Substitutions in a nanobody directed at a DUF7352 domain-containing protein

The target was a DUF7352 domain-containing protein from Actinomycetes.

Target sequence: MTRRMLRHRIYVTGQPQTRNIHSDPVHVAADRIGVAENAPHVVDFWAEGSLEEPGTARTFLVVGTGHPIPDGARHRGTTPRTPDGMVWHLYELPPA

Starting nanobody (VHH), numbered sequentially along the chain: QVQLVESGGGLVQPGGSLRLSCAASGRKFSKFSKRYMAWFRQAPGQGLEAVATINGDGDETYYADSVKGRFTISRDNSKNTLYLQMNSLRAEDTAVYYCAASRRKFGLLGYWGQGTLVTVSS

All structures and binding effects described here were computed, and none was measured.

(1) F106I, in CDR3 of the nanobody, left computed binding essentially unchanged. Phe106 had only grazed target His41, and Ile106 made similarly faint contact with target Asn38, while binder Tyr62 stopped resting against target Gly34. Neither hydrophobic side chain was much engaged, which may be why the exchange mattered little. The starting design remained the current lead.

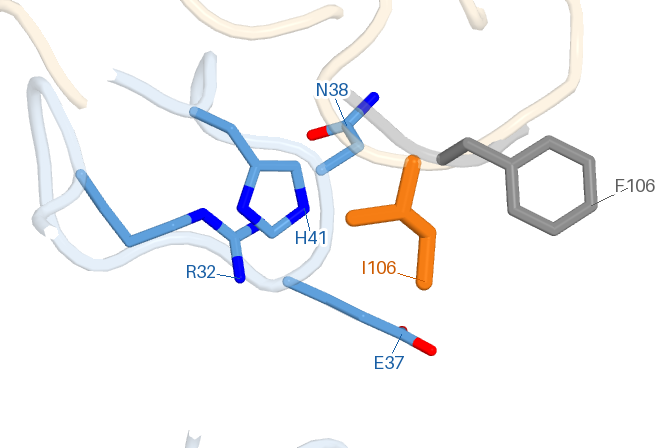
The F106I site, with the old side chain in gray, the new one in orange, and target Arg32, Glu37, Asn38 and His41 in blue. Only one of the repeated predictions is pictured each time, with dashes for its possible hydrogen bonds; some don't hold up in repeat predictions, and the text doesn't count them.

(2) N55Q, in CDR2, was strongly disfavored by the calculation. Asn55 had lain just within reach of target Ala36, whereas the mutant could not be placed reliably on the target. Glutamine carries the same amide on a longer chain, so the site may be sensitive to length, but the faint original contact did not explain so large a loss. Asn55 was kept.

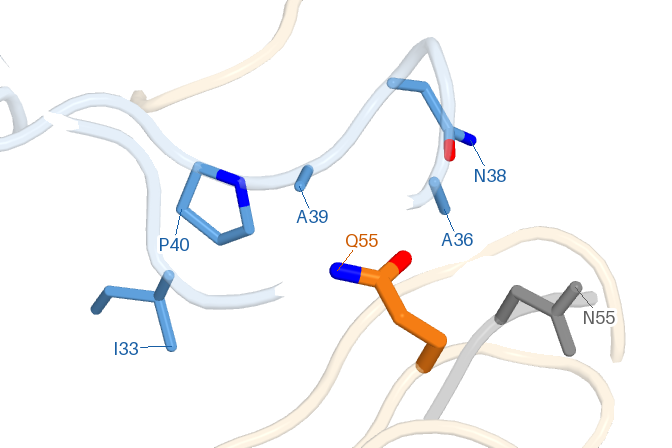
N55Q, shown with target Ile33, Ala36, Asn38, Ala39 and Pro40.

(3) With Y36D, in CDR1, computed binding went down. Tyr36 had lain against Ala36, Asn38, Ala39 and Pro40 in a target loop, and no dependable binding arrangement emerged with aspartate. A short, charged side chain probably could not replace the broad ring against this largely nonpolar stretch. The substitution was discarded.

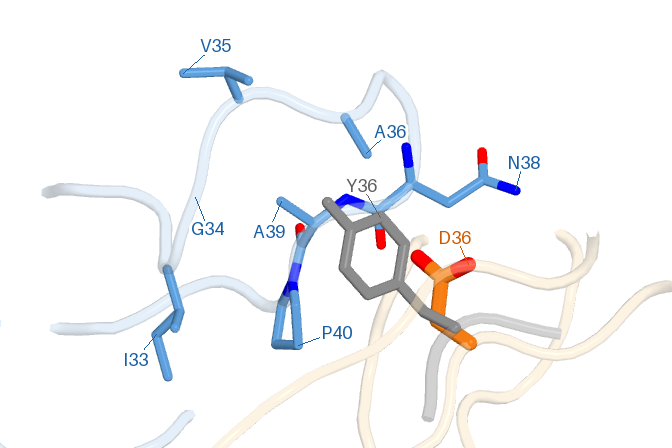
Y36D beside the target loop, including Ala36, Asn38, Ala39 and Pro40.

(4) The CDR3 mutant G107K was less likely to bind, by the model. Gly107 had formed a main-chain hydrogen bond with the backbone of target His41, but with lysine the position of the nanobody became uncertain. A long, positively charged side chain may have been poorly accommodated here, although there were no reliable new contacts to support this reading. The current lead was unchanged.

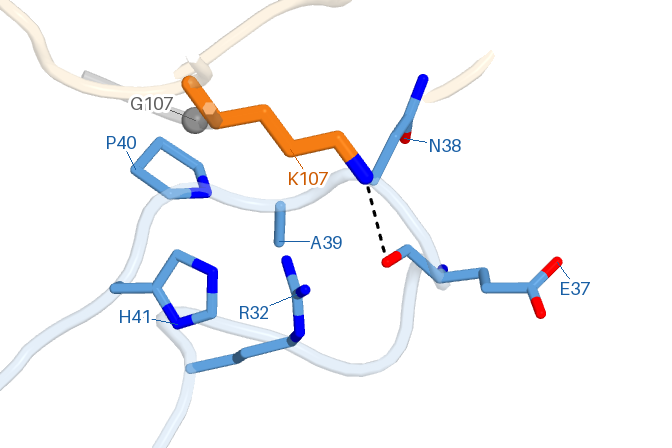
G107K, with target Arg32 and Glu37 through His41.

(5) R103D, in CDR3, was computed to be favorable. Arg103 had made no persistent contact with the target, and Asp103 only brushed target Asn38. Elsewhere, the backbone of binder Lys34 gained a hydrogen bond to target Asn38, and binder Tyr36 reached target Gly34. Binder Tyr62 left Gly34 and hydrogen-bonded to target Arg9, while binder Glu60 lost its hydrogen bond and packing with target Ala36. The charge reversal may therefore have acted indirectly, through electrostatics or the shape of CDR3. This mutant became the current lead.

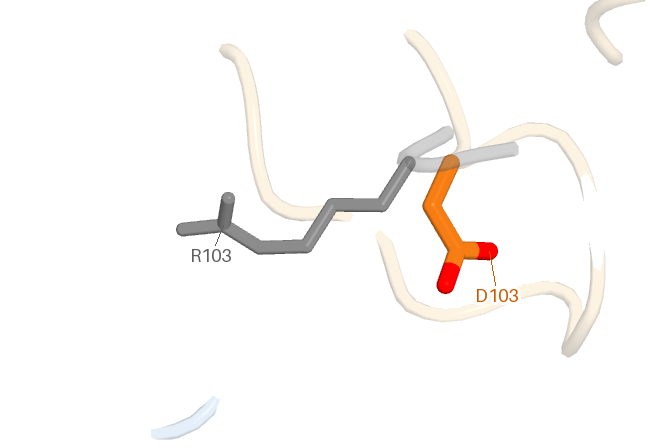
R103D, with no target residue near enough to be drawn.

(6) F106L, in CDR3, was expected to reduce affinity. Residue 106 hydrogen-bonded through its backbone to target His41 whether it was phenylalanine or leucine, but the bond between binder Tyr62 and target Arg9 disappeared. The local contacts did not account for the decline. Isoleucine had been tolerated before R103D, so either side-chain shape or the changed background could have mattered. Phe106 was retained.

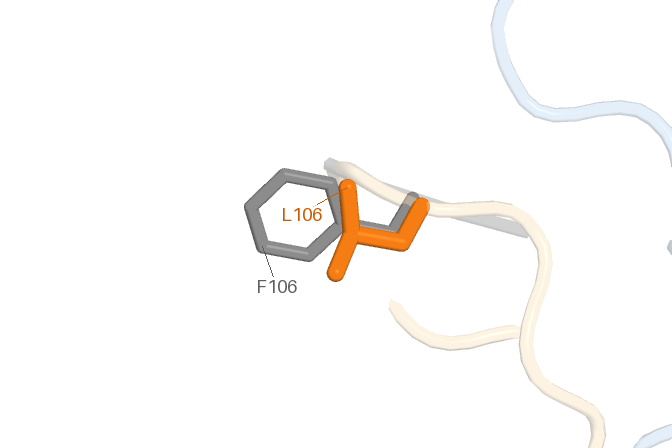
F106L, with no target residue within drawing distance.

(7) The calculation was about neutral toward G107F, in CDR3. In the current lead, Gly107 lightly touched target Asn38 through His41, whereas Phe107 packed against Asn38. Binder Glu60, Tyr62 and Leu108 gained packing with target Ala36, Gly34 and Val12, respectively. In exchange, binder Lys34 and Thr53 lost their hydrogen bonds to target Asn38 and Ile33, and binder Tyr36 left target Gly34. These changes may have offset one another, and the tolerated ring suggested that bulk alone had not been the problem with lysine. The substitution was not adopted.

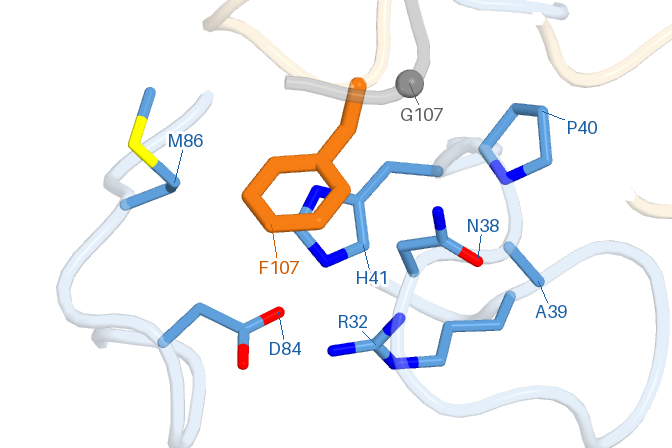
G107F among target Arg32, Asn38 through His41, Asp84 and Met86.

(8) Computed binding fell with T53Y, in CDR2. Thr53 had both packed against target Ile33 and hydrogen-bonded to its backbone. Tyr53 reached further, to target Tyr11, Ile33 and Pro40, but lacked that bond. The backbone hydrogen bond from binder Gly45 to target Asn20 was also lost, as was packing between binder Glu60 and target Val35. The larger ring plausibly made its contacts at the expense of the surrounding fit, and Thr53 was kept.

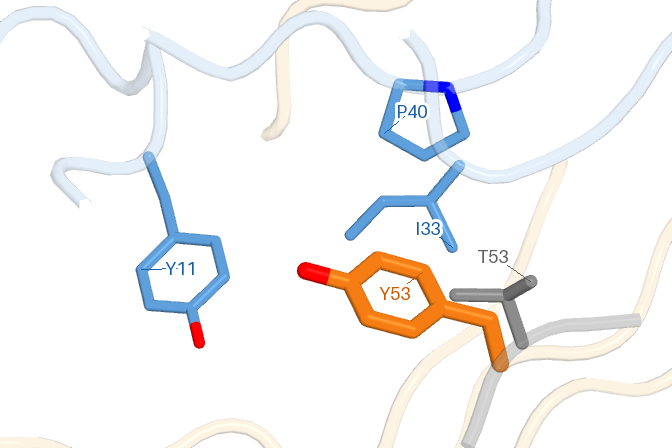
T53Y, shown with target Tyr11, Ile33 and Pro40.

(9) E60W, in CDR2, was computed to be unfavorable. Glu60 had rested on target Gly34 and Val35 and hydrogen-bonded to the Val35 backbone; Trp60 covered Gly34 through Ala36 without that bond. Binder Ala50, Tyr62 and Leu108 gained packing with target Ile33, Gly34 and Val12, respectively. However, binder Lys34 and Thr53 lost their hydrogen bonds to target Asn38 and Ile33, and binder Tyr36 withdrew from target Gly34. The added packing apparently did not compensate for the disturbance caused by the bulky indole. The current lead stood.

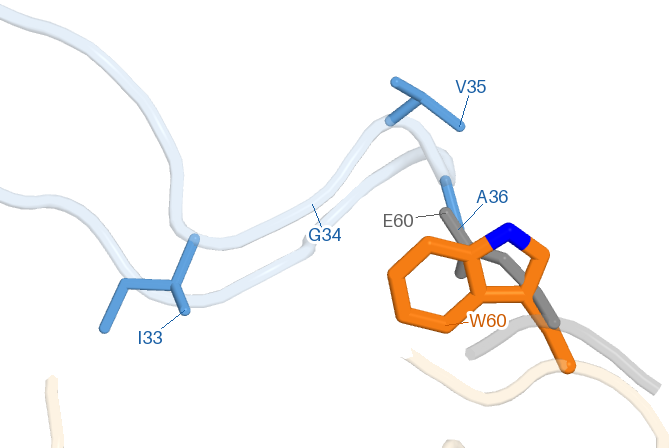
E60W alongside target Ile33, Gly34, Val35 and Ala36.

(10) With L108M, in CDR3, computed binding went up. Leu108 had leaned on target Trp88, whereas Met108 lay against target Val12 and Thr13, and neighboring binder Leu109 gained a backbone-to-backbone hydrogen bond with Val12. Binder Tyr62 returned to target Gly34 and gave up its bond to target Arg9, while binder Lys34 and Tyr36 lost their contacts with target Asn38 and Gly34, respectively. The flexible, unbranched methionine may have let CDR3 settle close enough to the Val12 loop for the main chains to pair. L108M joined R103D in the current lead.

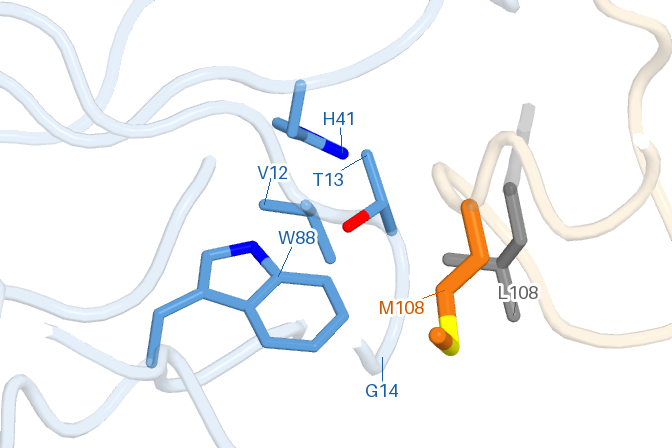
L108M, with target Val12, Thr13, Gly14, His41 and Trp88.

(11) The CDR3 mutant L109Y was far less likely to bind, by the model. Leu109 had linked separate target loops, pairing its backbone with that of Val12 and packing against Pro40. With tyrosine, no trustworthy placement on the target was found. The phenolic hydroxyl may have been ill suited to this nonpolar site, but the cause remained uncertain. The substitution was not carried forward.

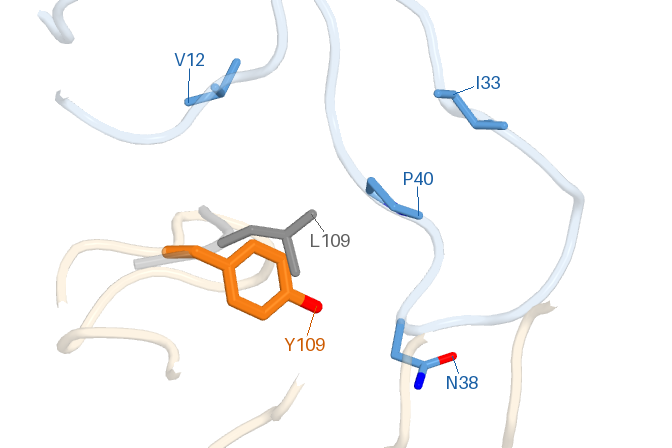
L109Y, shown with target Val12, Ile33, Asn38 and Pro40.

(12) S102Y, in CDR3, was expected to enhance affinity. Ser102 had no lasting contact with the target, whereas Tyr102 reached target Pro40. Aromatic rings often stack well against proline, and this added packing probably outweighed the loss of the hydrogen bond from binder Thr53 to the backbone of target Ile33. The current lead now carried S102Y, R103D and L108M.

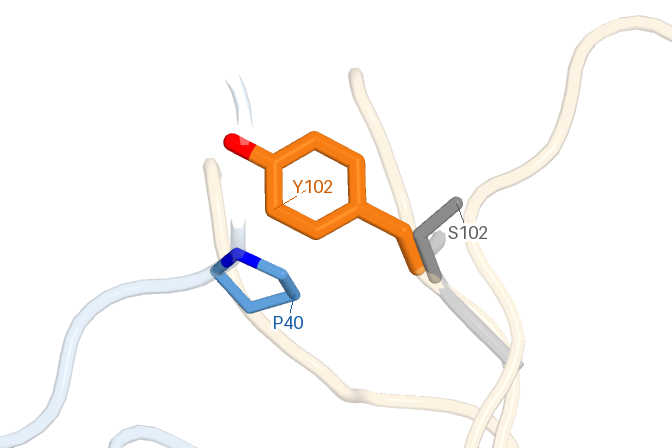
S102Y next to target Pro40.

(13) The calculation favored L109W, in CDR3. Trp109 preserved both the main-chain pairing with target Val12 and the packing against target Pro40 that leucine had provided. In addition, binder Glu60 gained hydrogen bonds to the backbone of target Val35 and Ala36. The broad indole may have fitted the Pro40 surface more closely. Size alone thus seemed unlikely to explain the result with tyrosine, although that mutant had lacked Tyr102 and the comparison was imperfect. L109W was added to the current lead.

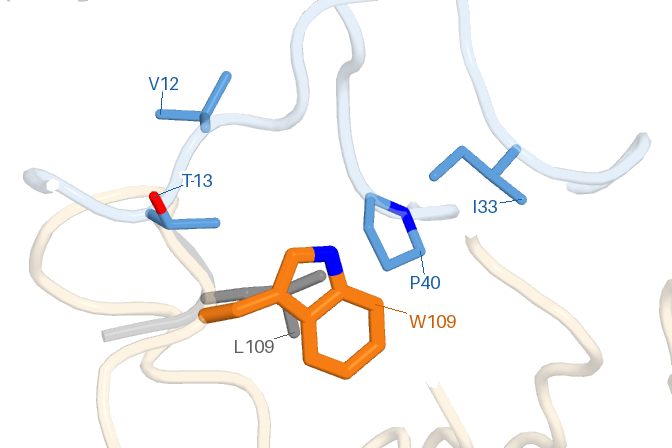
L109W, with target Val12, Thr13, Ile33 and Pro40.

(14) K34S, in CDR1, made no appreciable difference to computed binding. Neither Lys34 in the current lead nor Ser34 in the mutant engaged the target consistently, and the other contacts were unaffected. The length and positive charge of lysine therefore appeared to contribute little here. The current lead kept Lys34.

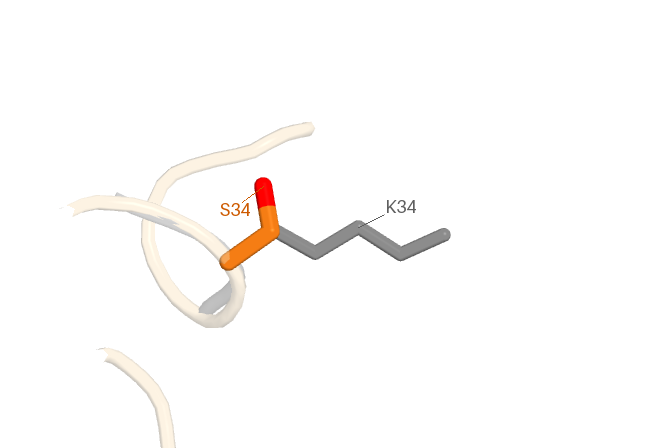
K34S, with no target residue close enough to appear.

(15) Computed binding dropped sharply with E60V, in CDR2. Glu60 had packed against target Ala36 and hydrogen-bonded to the backbone of Val35 and Ala36. In the mutant, these contacts gave way to a hydrogen bond from the Val60 backbone to target Asn38. Short, β-branched and nonpolar, valine may have been a poor match for the exposed loop backbone and altered how the nanobody sat. The substitution was rejected.

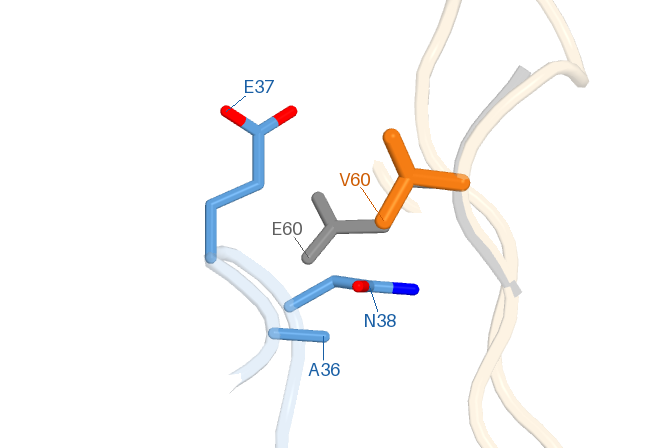
E60V, with the previous binder superimposed on the new pose beside target Ala36, Glu37 and Asn38.

(16) The CDR1 mutant K28D was about as likely to bind as the current lead, by the model. Neither lysine nor aspartate at this position held a stable contact with the target. Binder Glu60 lost its hydrogen bonds to the backbone of target Val35 and Ala36 at no evident cost, suggesting that those bonds were not essential in themselves. The substitution was not taken forward.

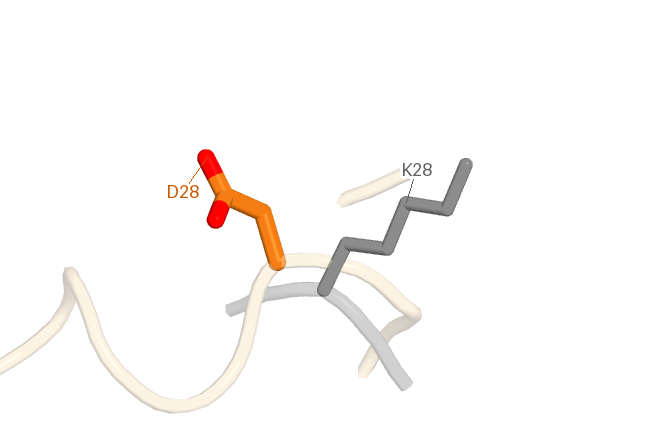
K28D, with no target residue in range to be shown.

(17) E60H, in CDR2, was expected to leave affinity about the same. His60 still rested against target Ala36 but lacked the hydrogen bonds that glutamate had made to the Val35 and Ala36 backbone. Neither those bonds nor a negative charge therefore seemed necessary. Taken with the tryptophan and valine mutants, this pointed to a preference for a polar side chain of moderate size. Glu60 was retained.

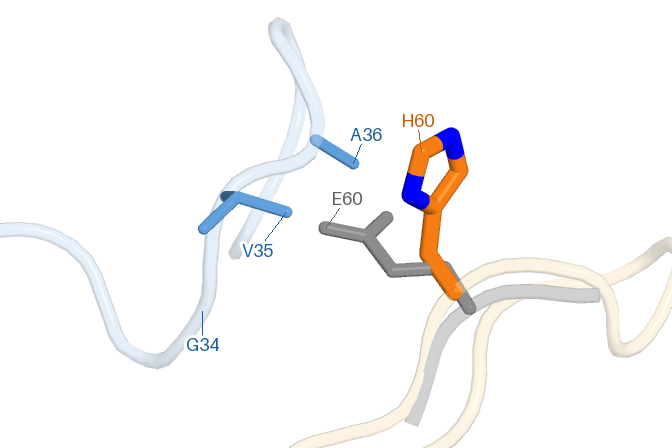
E60H alongside target Gly34, Val35 and Ala36.

The best design overall was mutant 13, which carried S102Y, R103D, L108M and L109W. By the model, it was far more likely to bind than the starting nanobody, and its interface was predicted with confidence.

Final sequence: QVQLVESGGGLVQPGGSLRLSCAASGRKFSKFSKRYMAWFRQAPGQGLEAVATINGDGDETYYADSVKGRFTISRDNSKNTLYLQMNSLRAEDTAVYYCAAYDRKFGMWGYWGQGTLVTVSS

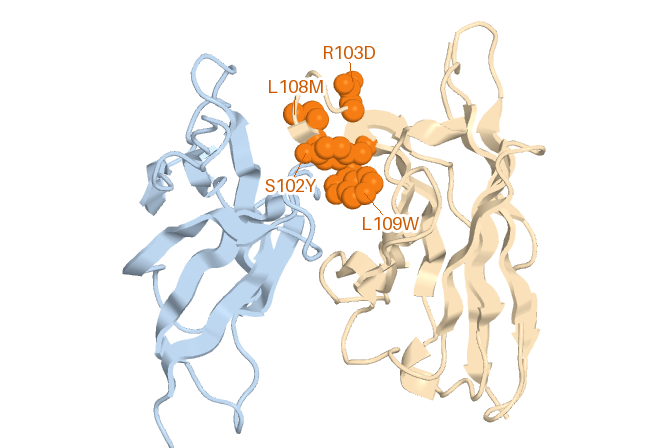
The whole final complex, with the target in pale blue, the binder in pale orange and the side chains that differ from the start as orange spheres.

Overall, the predictions favored a binder that engaged both the target loop around Val12 and the loop from Ile33 to Pro40. Aromatic side chains at binder positions 36, 102 and 109 (tyrosine, tyrosine and tryptophan) gathered around target Pro40. A flexible, hydrophobic Met108 lay against target Val12, whose backbone paired with that of binder Trp109. In CDR2, Tyr62 covered target Ile33 and Gly34, and a medium-sized polar residue at position 60, glutamate or histidine, suited target Ala36. Aspartate was preferred to arginine at binder position 103 despite little direct contact. The framework also contributed, although it was never varied: binder Phe40 and Ala50 met target Tyr11, binder Leu48 met target Gln17 and Arg19, and binder Trp112 met target Thr13.

The predictions weighed most heavily against glutamine at binder position 55, valine at 60 and tyrosine at 109. In the backgrounds tested, they also disfavored aspartate at 36, leucine at 106, lysine at 107, tyrosine at 53 and tryptophan at 60. Added aromatic bulk was favored where it met target Pro40 from CDR3 and left most neighboring contacts intact, but not where it was placed in CDR2 and disturbed the surrounding fit.